Nanobody variants against molybdopterin synthase sulfur carrier subunit

The target was the molybdopterin synthase sulfur carrier subunit from Chloroflexota.

Target sequence: MCYTRRMKIYIRYFASLREITGRGEETLDVPEETSIATARTELIARYPGLQPIMQRCISAVNRHYVDAETLLQDGDELVFIPPMGGGVLREDRG

Starting nanobody, numbered sequentially along the chain: DVQLVESGGGLVQPGGSLRLSCAASGFTFSIDAMGWFRQAPGKEREFIGAILVVIGDAYYEVSEKGRFTISRDNSKNTLYLQMNSLRPEDTAVYYCAADVNVTDFRHMDYWGQGTLVTVSS

This is the structural model for those sequences.
């Protein structure tokens, strides 16, 4: 409730997360210095069905993999990527 | 109408290169993944690789040896397959595929009609 400035974070719901939330994307209005872990907790509170799958997701911000302690910045695009079968990541540029 | 249209197939000499394209249209929701498969005569269709659209990284069948590179044009909803150092055993029909709720790259929901690549002298 204090003087914390707020920012907008863009969530893209991918794969089973889209099924659970019923939408492809969402904008969150959060305090500055909100971490991915905090955002995850907020999303699970909003969509309780996310809890089982969210534990297994990898976080990505602006198309780069990051850990859950990473602080978000205004305008960031946040994606949670569930486990995938069938392939191996190759670092070659596409 | 959901549609995937491959192009760029043809006859190429061994050691040559070829670039395939796949144009996606008619999707009312975001595509989660797009990928390439191929089927040689008398063989089962095999996975080559795919891109997760949301992040842009390419994932390849574990046995892929780096001769093929998958990329996507973010602005055109077009998937590419760059094939280098082609060999006669690469002769196959190459299929583009897409999935709107991907969990396993080997099980795609939408398929193109395929484009033939023939590698021969």
């Amino acid at each position: 409730m204090c003087y914390t400035r707020r920012m907008k974070i863009y969530i893209r719901y991918f794969a089973s997360l889209r099924e659970i939330t019923g939408r492809g994307e969402e904008t969150l209005d959060v305090p500055e210095e909100t971490s991915i872990a905090t955002a995850r907790t907020e999303l699970i509170a909003r969509y309780p069905g996310l809890q089982p799958i969210m534990q297994r997701c990898i976080s990505a911000v602006n198309r780069h993999y990051v850990d859950a302690e990473t602080l978000l910045q205004d305008g960031d695009e946040l994606v949670f990527i569930p486990p995938m079968g069938g392939g191996v990541l190759r670092e070659d540029r596409g | 109408d959901v549609q995937l249209v491959e192009s760029g197939g043809g006859l190429v000499q061994p050691g040559g290169s070829l670039r395939l394209s796949c144009a996606a249209s008619g999707f009312t929701f975001s595509i989660d993944a797009m990928g390439w498969f191929r089927q040689a005569p008398g063989k089962e269709r095999e996975f080559i690789g795919a891109i997760l659209v949301v992040i842009g990284d390419a994932y390849y069948e574990v046995s892929e040896k780096g001769r093929f590179t998958i990329s996507r044009d973010n602005s055109k909803n077009t998937l590419y397959l760059q094939m280098n150092s082609l060999r006669p055993e690469d002769t196959a029909v190459y299929y583009c595929a897409a999935d709107v709720n991907v969990t396993d790259f080997r099980h795609m929901d939408y398929w193109g009609q395929g484009t033939l690549v023939t590698v021969s002298s």

All structures and changes in binding were predicted by computer, and none was measured experimentally.

Candidate 1. V53→E changed a binder CDR2 valine that only grazed target R63. Predicted affinity rose sharply over the start, and this candidate became the reference. The glutamate formed a salt bridge with target R12, and its backbone hydrogen-bonded to R63. An acid probably suited this spot near two arginines better than a small hydrophobic group did.

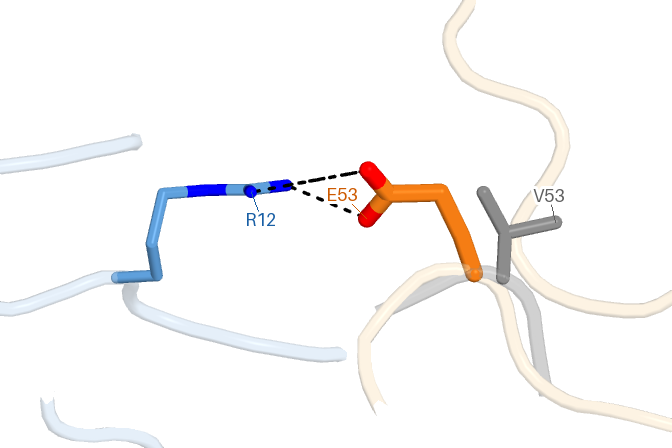
V53→E beside target R12, with the old side chain in gray, the new one in orange and the target in blue. In every panel, a dashed line is a polar contact in that particular model; the discussion ignores those that don't recur across predictions.

Candidate 2. L52→I altered a CDR2 leucine that rested against target F14 and M84. The modelled interaction became much weaker than the reference's. No reliable pose emerged, so a poor fit of isoleucine's branch near the backbone was only a possible explanation.

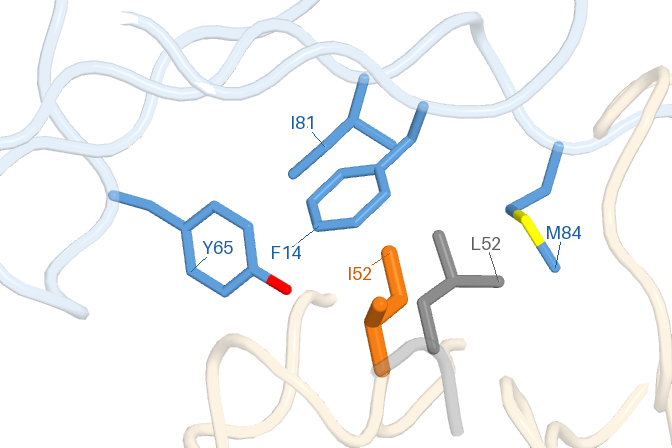
L52→I with target F14, Y65, I81 and M84.

Candidate 3. D104→Y replaced a CDR3 aspartate lying against target G85. The predicted effect was strongly negative. The binder could not be placed with confidence; the ring may have been too bulky so close to the target backbone.

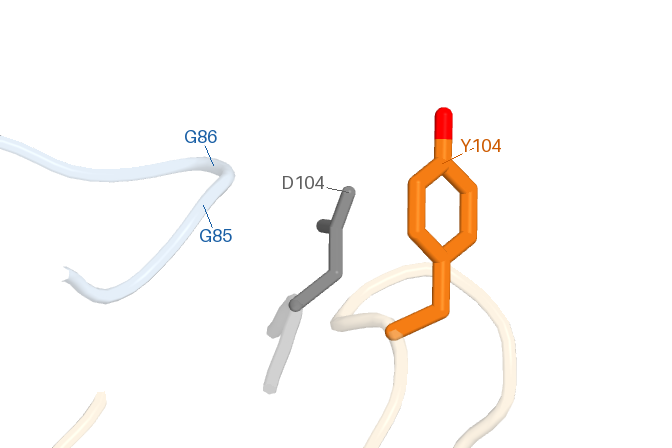
D104→Y laid onto the reference pose, near target G85 and G86.

Candidate 4. R106→M exchanged a CDR3 arginine that just brushed target G86. Predicted affinity was lower. Methionine found no lasting contact with the target, but so faint an original contact did little to explain the decline.

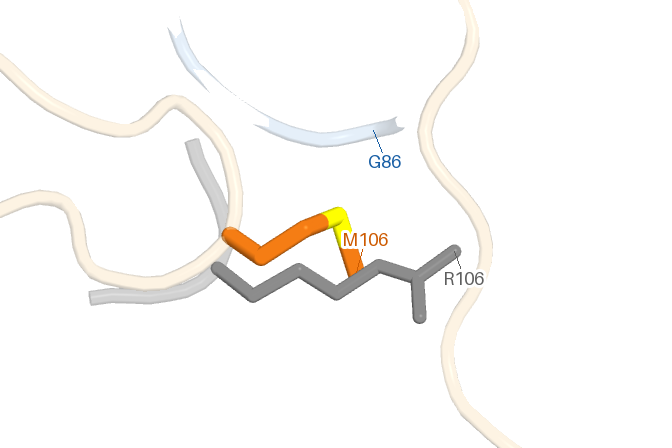
R106→M near target G86.

Candidate 5. D104→T put threonine in place of the binder aspartate that touched target G85. The modelled interface deteriorated. Threonine held no consistent contact, and binder V54, D57 and Y59 lost packing against target I81, E91 and V88, respectively. Although binder V102 gained a backbone hydrogen bond to target R18, the change seemed to loosen the wider interface.

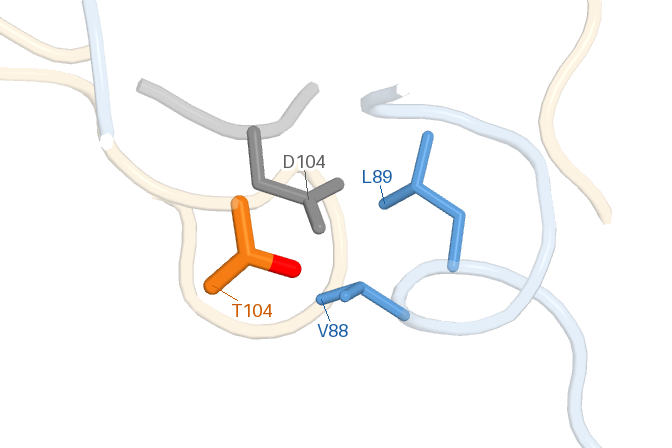
D104→T with target V88 and L89, the old binder laid onto the new pose.

Candidate 6. F105→Q changed a CDR3 phenylalanine that packed against target M84 and shared a backbone hydrogen bond with G85. Predicted affinity fell steeply. There was no dependable pose to inspect, but a polar amide was plausibly a poor substitute for a ring beside methionine.

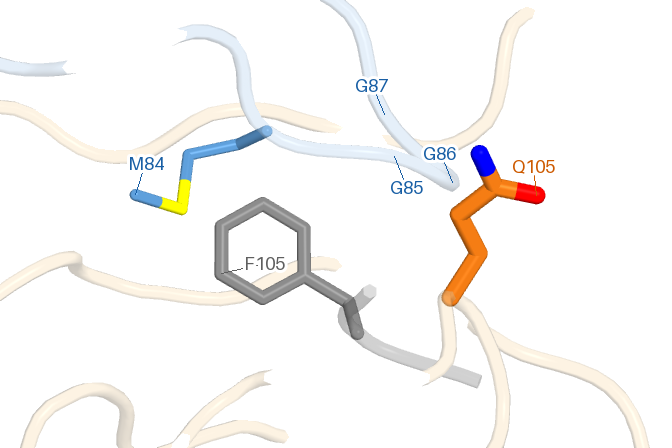
F105→Q laid onto the reference pose, with target M84, G85, G86 and G87.

Candidate 7. G56→L added a side chain to a CDR2 glycine whose backbone hydrogen-bonded to that of target R63. The modelled interaction grew stronger, and the change joined E53 in the reference. Leucine kept the bond and packed against R63, which also gained a salt bridge to binder E53. Either these contacts or a less flexible loop could have helped.

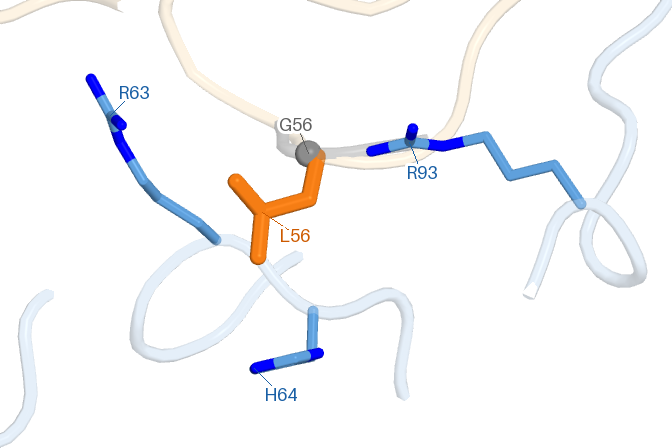
G56→L with target R63, H64 and R93.

Candidate 8. R106→N shortened and neutralized the binder arginine, now in marginal contact with target G85 and G86. Predicted affinity was much lower. Asparagine scarcely reached G85, and binder E53 lost its salt bridge to target R63. The local contacts did not account for so large a drop, which suggested an indirect role for the arginine.

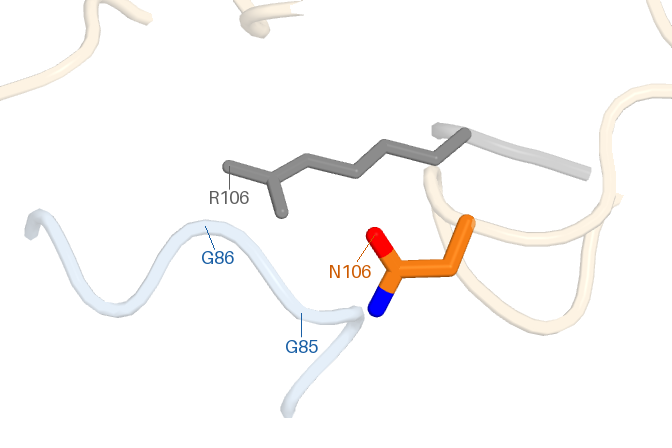
R106→N near target G85 and G86.

Candidate 9. I55→D replaced a CDR2 isoleucine nestled against target A60, Y65 and I81. The predicted effect was large and negative. No trustworthy pose was obtained, though placing a charge on this mostly nonpolar patch was probably costly.

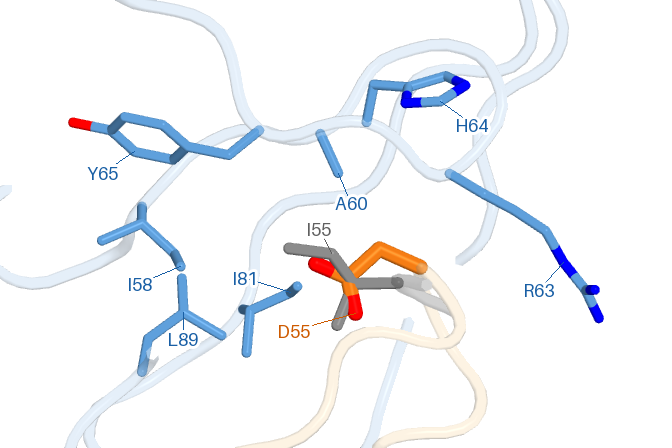
I55→D laid onto the reference pose, among target residues including A60, Y65 and I81.

Candidate 10. A58→E changed a CDR2 alanine that lightly touched target L89 and R90. The modelled interface deteriorated badly. Glutamate packed against target Y65, and binder L56 reached target H64, gains that left the result unexplained. A longer, charged side chain may have been hard to accommodate here.

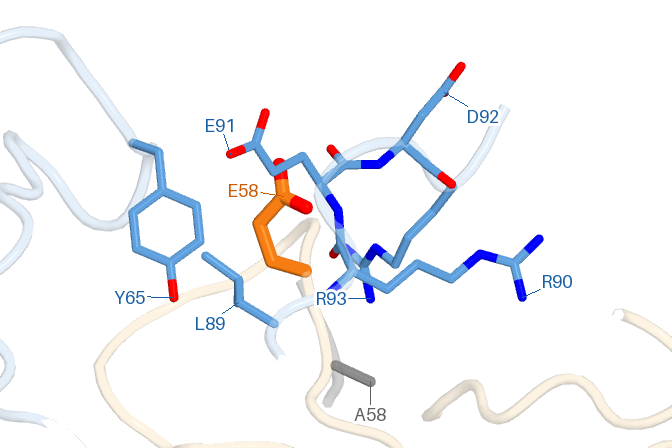
A58→E with target Y65 and the stretch from L89 to R93.

Candidate 11. F105→A removed the ring from the binder residue that lay against target M84 and bonded to the G85 backbone. The modelled interaction weakened greatly. Alanine still touched M84, but the backbone bond disappeared, as did packing between binder F47 and target G86. Taken with the glutamine result, this suggested that the ring helped hold CDR3 against this target segment.

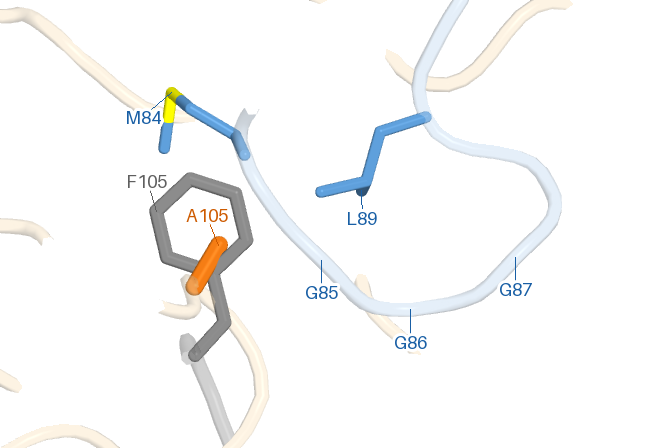
F105→A with target M84, G85, G86, G87 and L89.

Candidate 12. E53→V restored the starting residue where the binder's glutamate formed salt bridges with target R12 and R63. Predicted affinity fell far below the reference's. Valine made only a backbone hydrogen bond to R63, and the pose shifted. This supported charge pairing as the glutamate's main contribution.

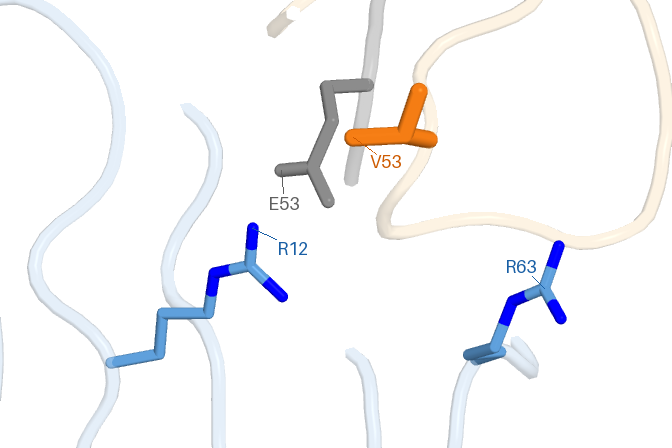
E53→V with target R12 and R63.

Candidate 13. D57→W replaced a CDR2 aspartate that formed a salt bridge with target R93. Predicted affinity was higher, so the reference now carried E53, L56 and W57. Tryptophan packed against target Y65, L89, R90 and E91, and binder L56 gained contact with target H64. The broad ring's packing apparently outweighed losing both the aspartate's salt bridge and the one between binder E53 and target R63.

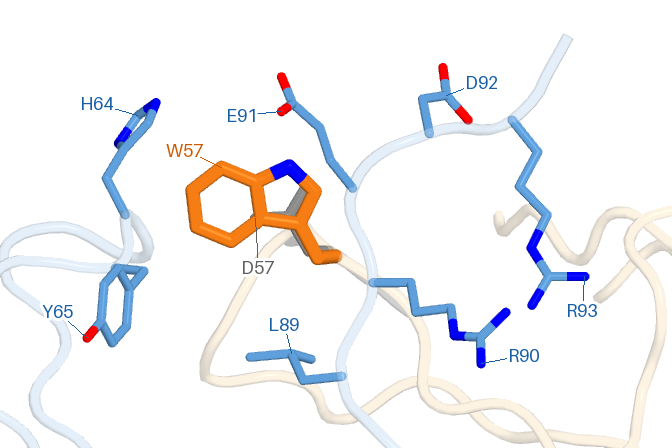
D57→W with target H64, Y65 and the stretch from L89 to R93.

Candidate 14. I55→Y enlarged the binder isoleucine, which now contacted target A60, Y65, I81 and L89. The modelled interface deteriorated severely. Tyrosine kept A60, touched target V79, and packed against and hydrogen-bonded to R63 and E77. However, it left the other three original partners, and binder E53 and L56 lost their backbone bonds to R63. The ring was probably too large for isoleucine's niche.

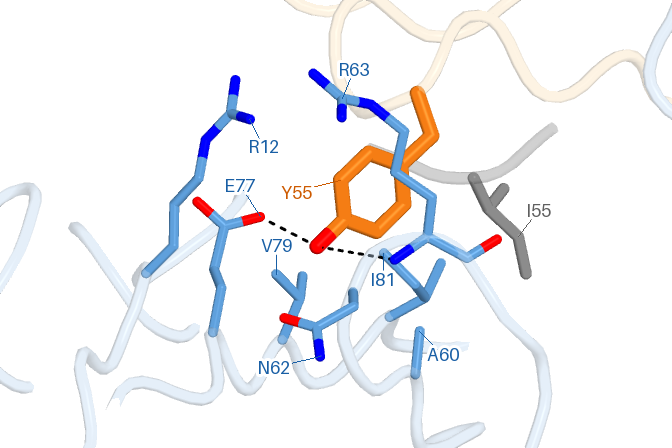
I55→Y among target residues including A60, R63, E77, V79 and I81.

Candidate 15. L56→S changed the binder leucine that packed against target R63 and H64 and bonded to the R63 backbone. Predicted affinity was essentially unchanged, and the reference kept leucine. Serine preserved the backbone bond and traded the packing for another hydrogen bond to the R63 backbone. Leucine's earlier advantage over glycine thus seemed not to require hydrophobic bulk.

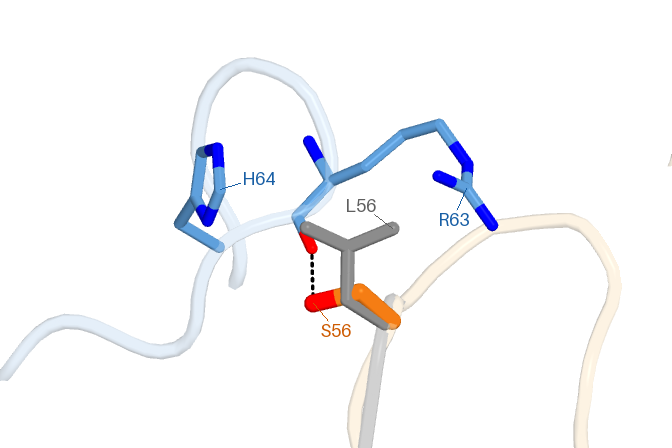
L56→S with target R63 and H64.

Candidate 16. L52→I was applied to the current reference, whose leucine still lay against target F14 and M84. The predicted effect was again strongly negative. Isoleucine retained F14 but lost M84, which also lost its packing with binder D104 and its backbone bond with binder F105. Leucine's shape probably helped seat M84 between CDR2 and CDR3.

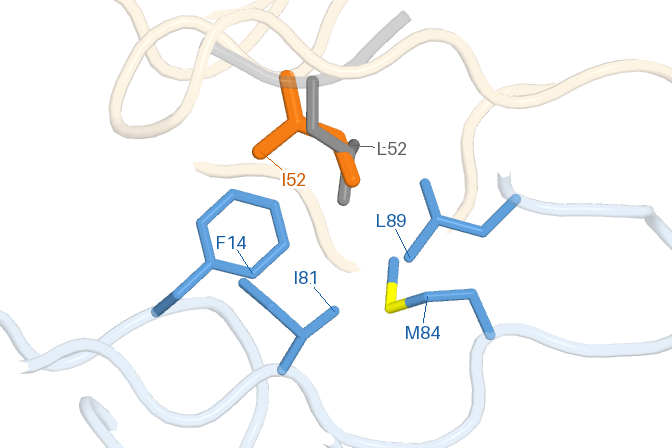
L52→I with target F14, I81, M84 and L89.

Candidate 17. D104→L swapped the binder aspartate, now against target M84, for a nonpolar residue of similar shape. The modelled interaction got weaker. Leucine touched M84 too, so the contacts offered no explanation. With tyrosine and threonine also disfavored, the aspartate's charge or its influence on loop shape may have mattered.

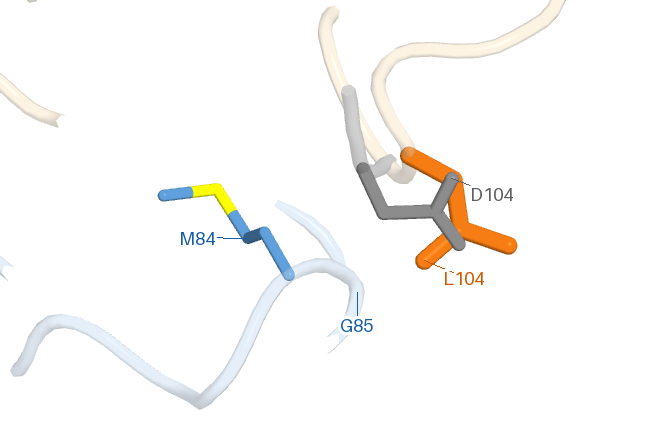
D104→L with target M84 and G85.

Candidate 18. W57→R replaced the binder tryptophan spanning target Y65, L89, R90 and E91. Predicted affinity fell sharply. Arginine touched target Y65, E91 and D92 and formed a salt bridge with E91, but no longer packed against L89 or R90. The pose moved, separating binder L52, V54 and I55 from target M84, R12 and A60, respectively. New charge pairing seemingly could not replace the flat ring.

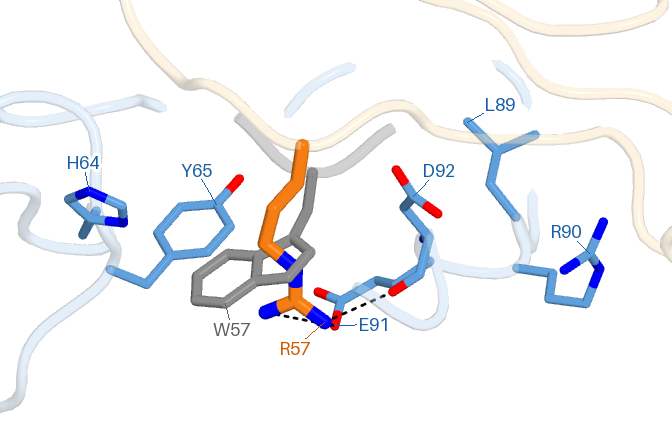
W57→R with target H64, Y65 and the stretch from L89 to D92.

Candidate 19. V102→L lengthened a CDR3 valine that touched target F14 and M84 and hydrogen-bonded through its backbone to R18. Predicted affinity was far lower. Leucine kept both packing partners but lost the bond, perhaps because its extra length displaced the loop backbone.

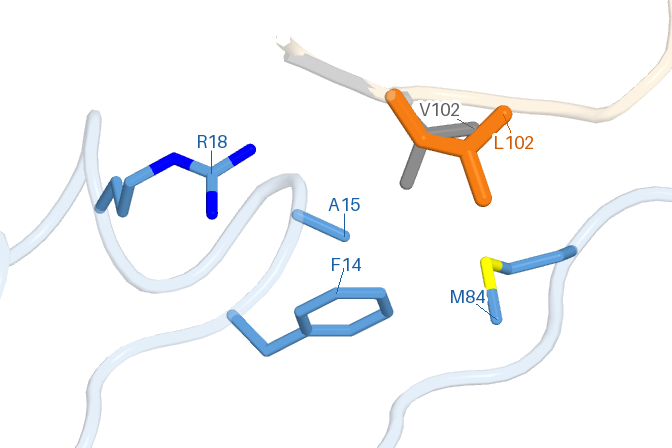
V102→L with target F14, A15, R18 and M84.

The best design overall was candidate 13, carrying V53→E + G56→L + D57→W. Its interface was modelled with confidence, and its predicted affinity was much higher than that of the start.

Final sequence: DVQLVESGGGLVQPGGSLRLSCAASGFTFSIDAMGWFRQAPGKEREFIGAILEVILWAYYEVSEKGRFTISRDNSKNTLYLQMNSLRPEDTAVYYCAADVNVTDFRHMDYWGQGTLVTVSS

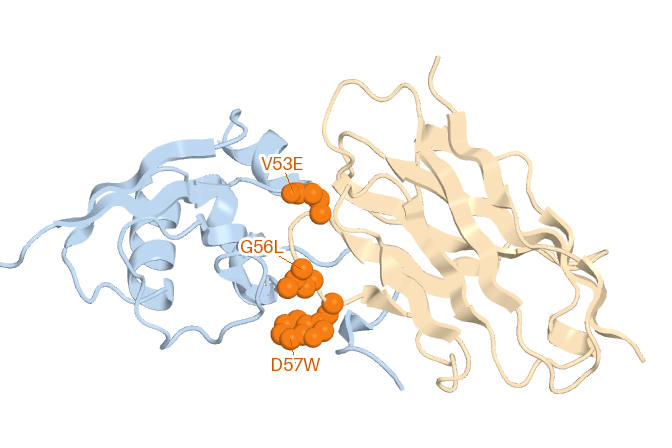
The whole final complex, with the target in pale blue, the binder in pale orange and side chains that differ from the start as orange spheres.

The predictions favored a binder whose CDR2 combined charge pairing with closely fitted packing: leucine at 52 against target F14 and M84, glutamate at 53 facing target R12, isoleucine at 55 on the target's A60, Y65 and I81 patch, and tryptophan at 57 across target Y65 and L89 to E91. Binder position 56 accepted leucine or serine, both keeping the backbone bond to target R63, while 58 preferred alanine to glutamate.

In CDR3, they favored a compact valine at 102 and phenylalanine at 105 around target M84, along with the binder's original D104 and R106, whose roles were less clear. They argued against charge or extra bulk at binder position 55, loss of the rings at 57 and 105, and even conservative swaps at 52 and 102. Added hydrogen bonds or salt bridges did not raise predicted affinity when the packing at 55 or 57 was disrupted.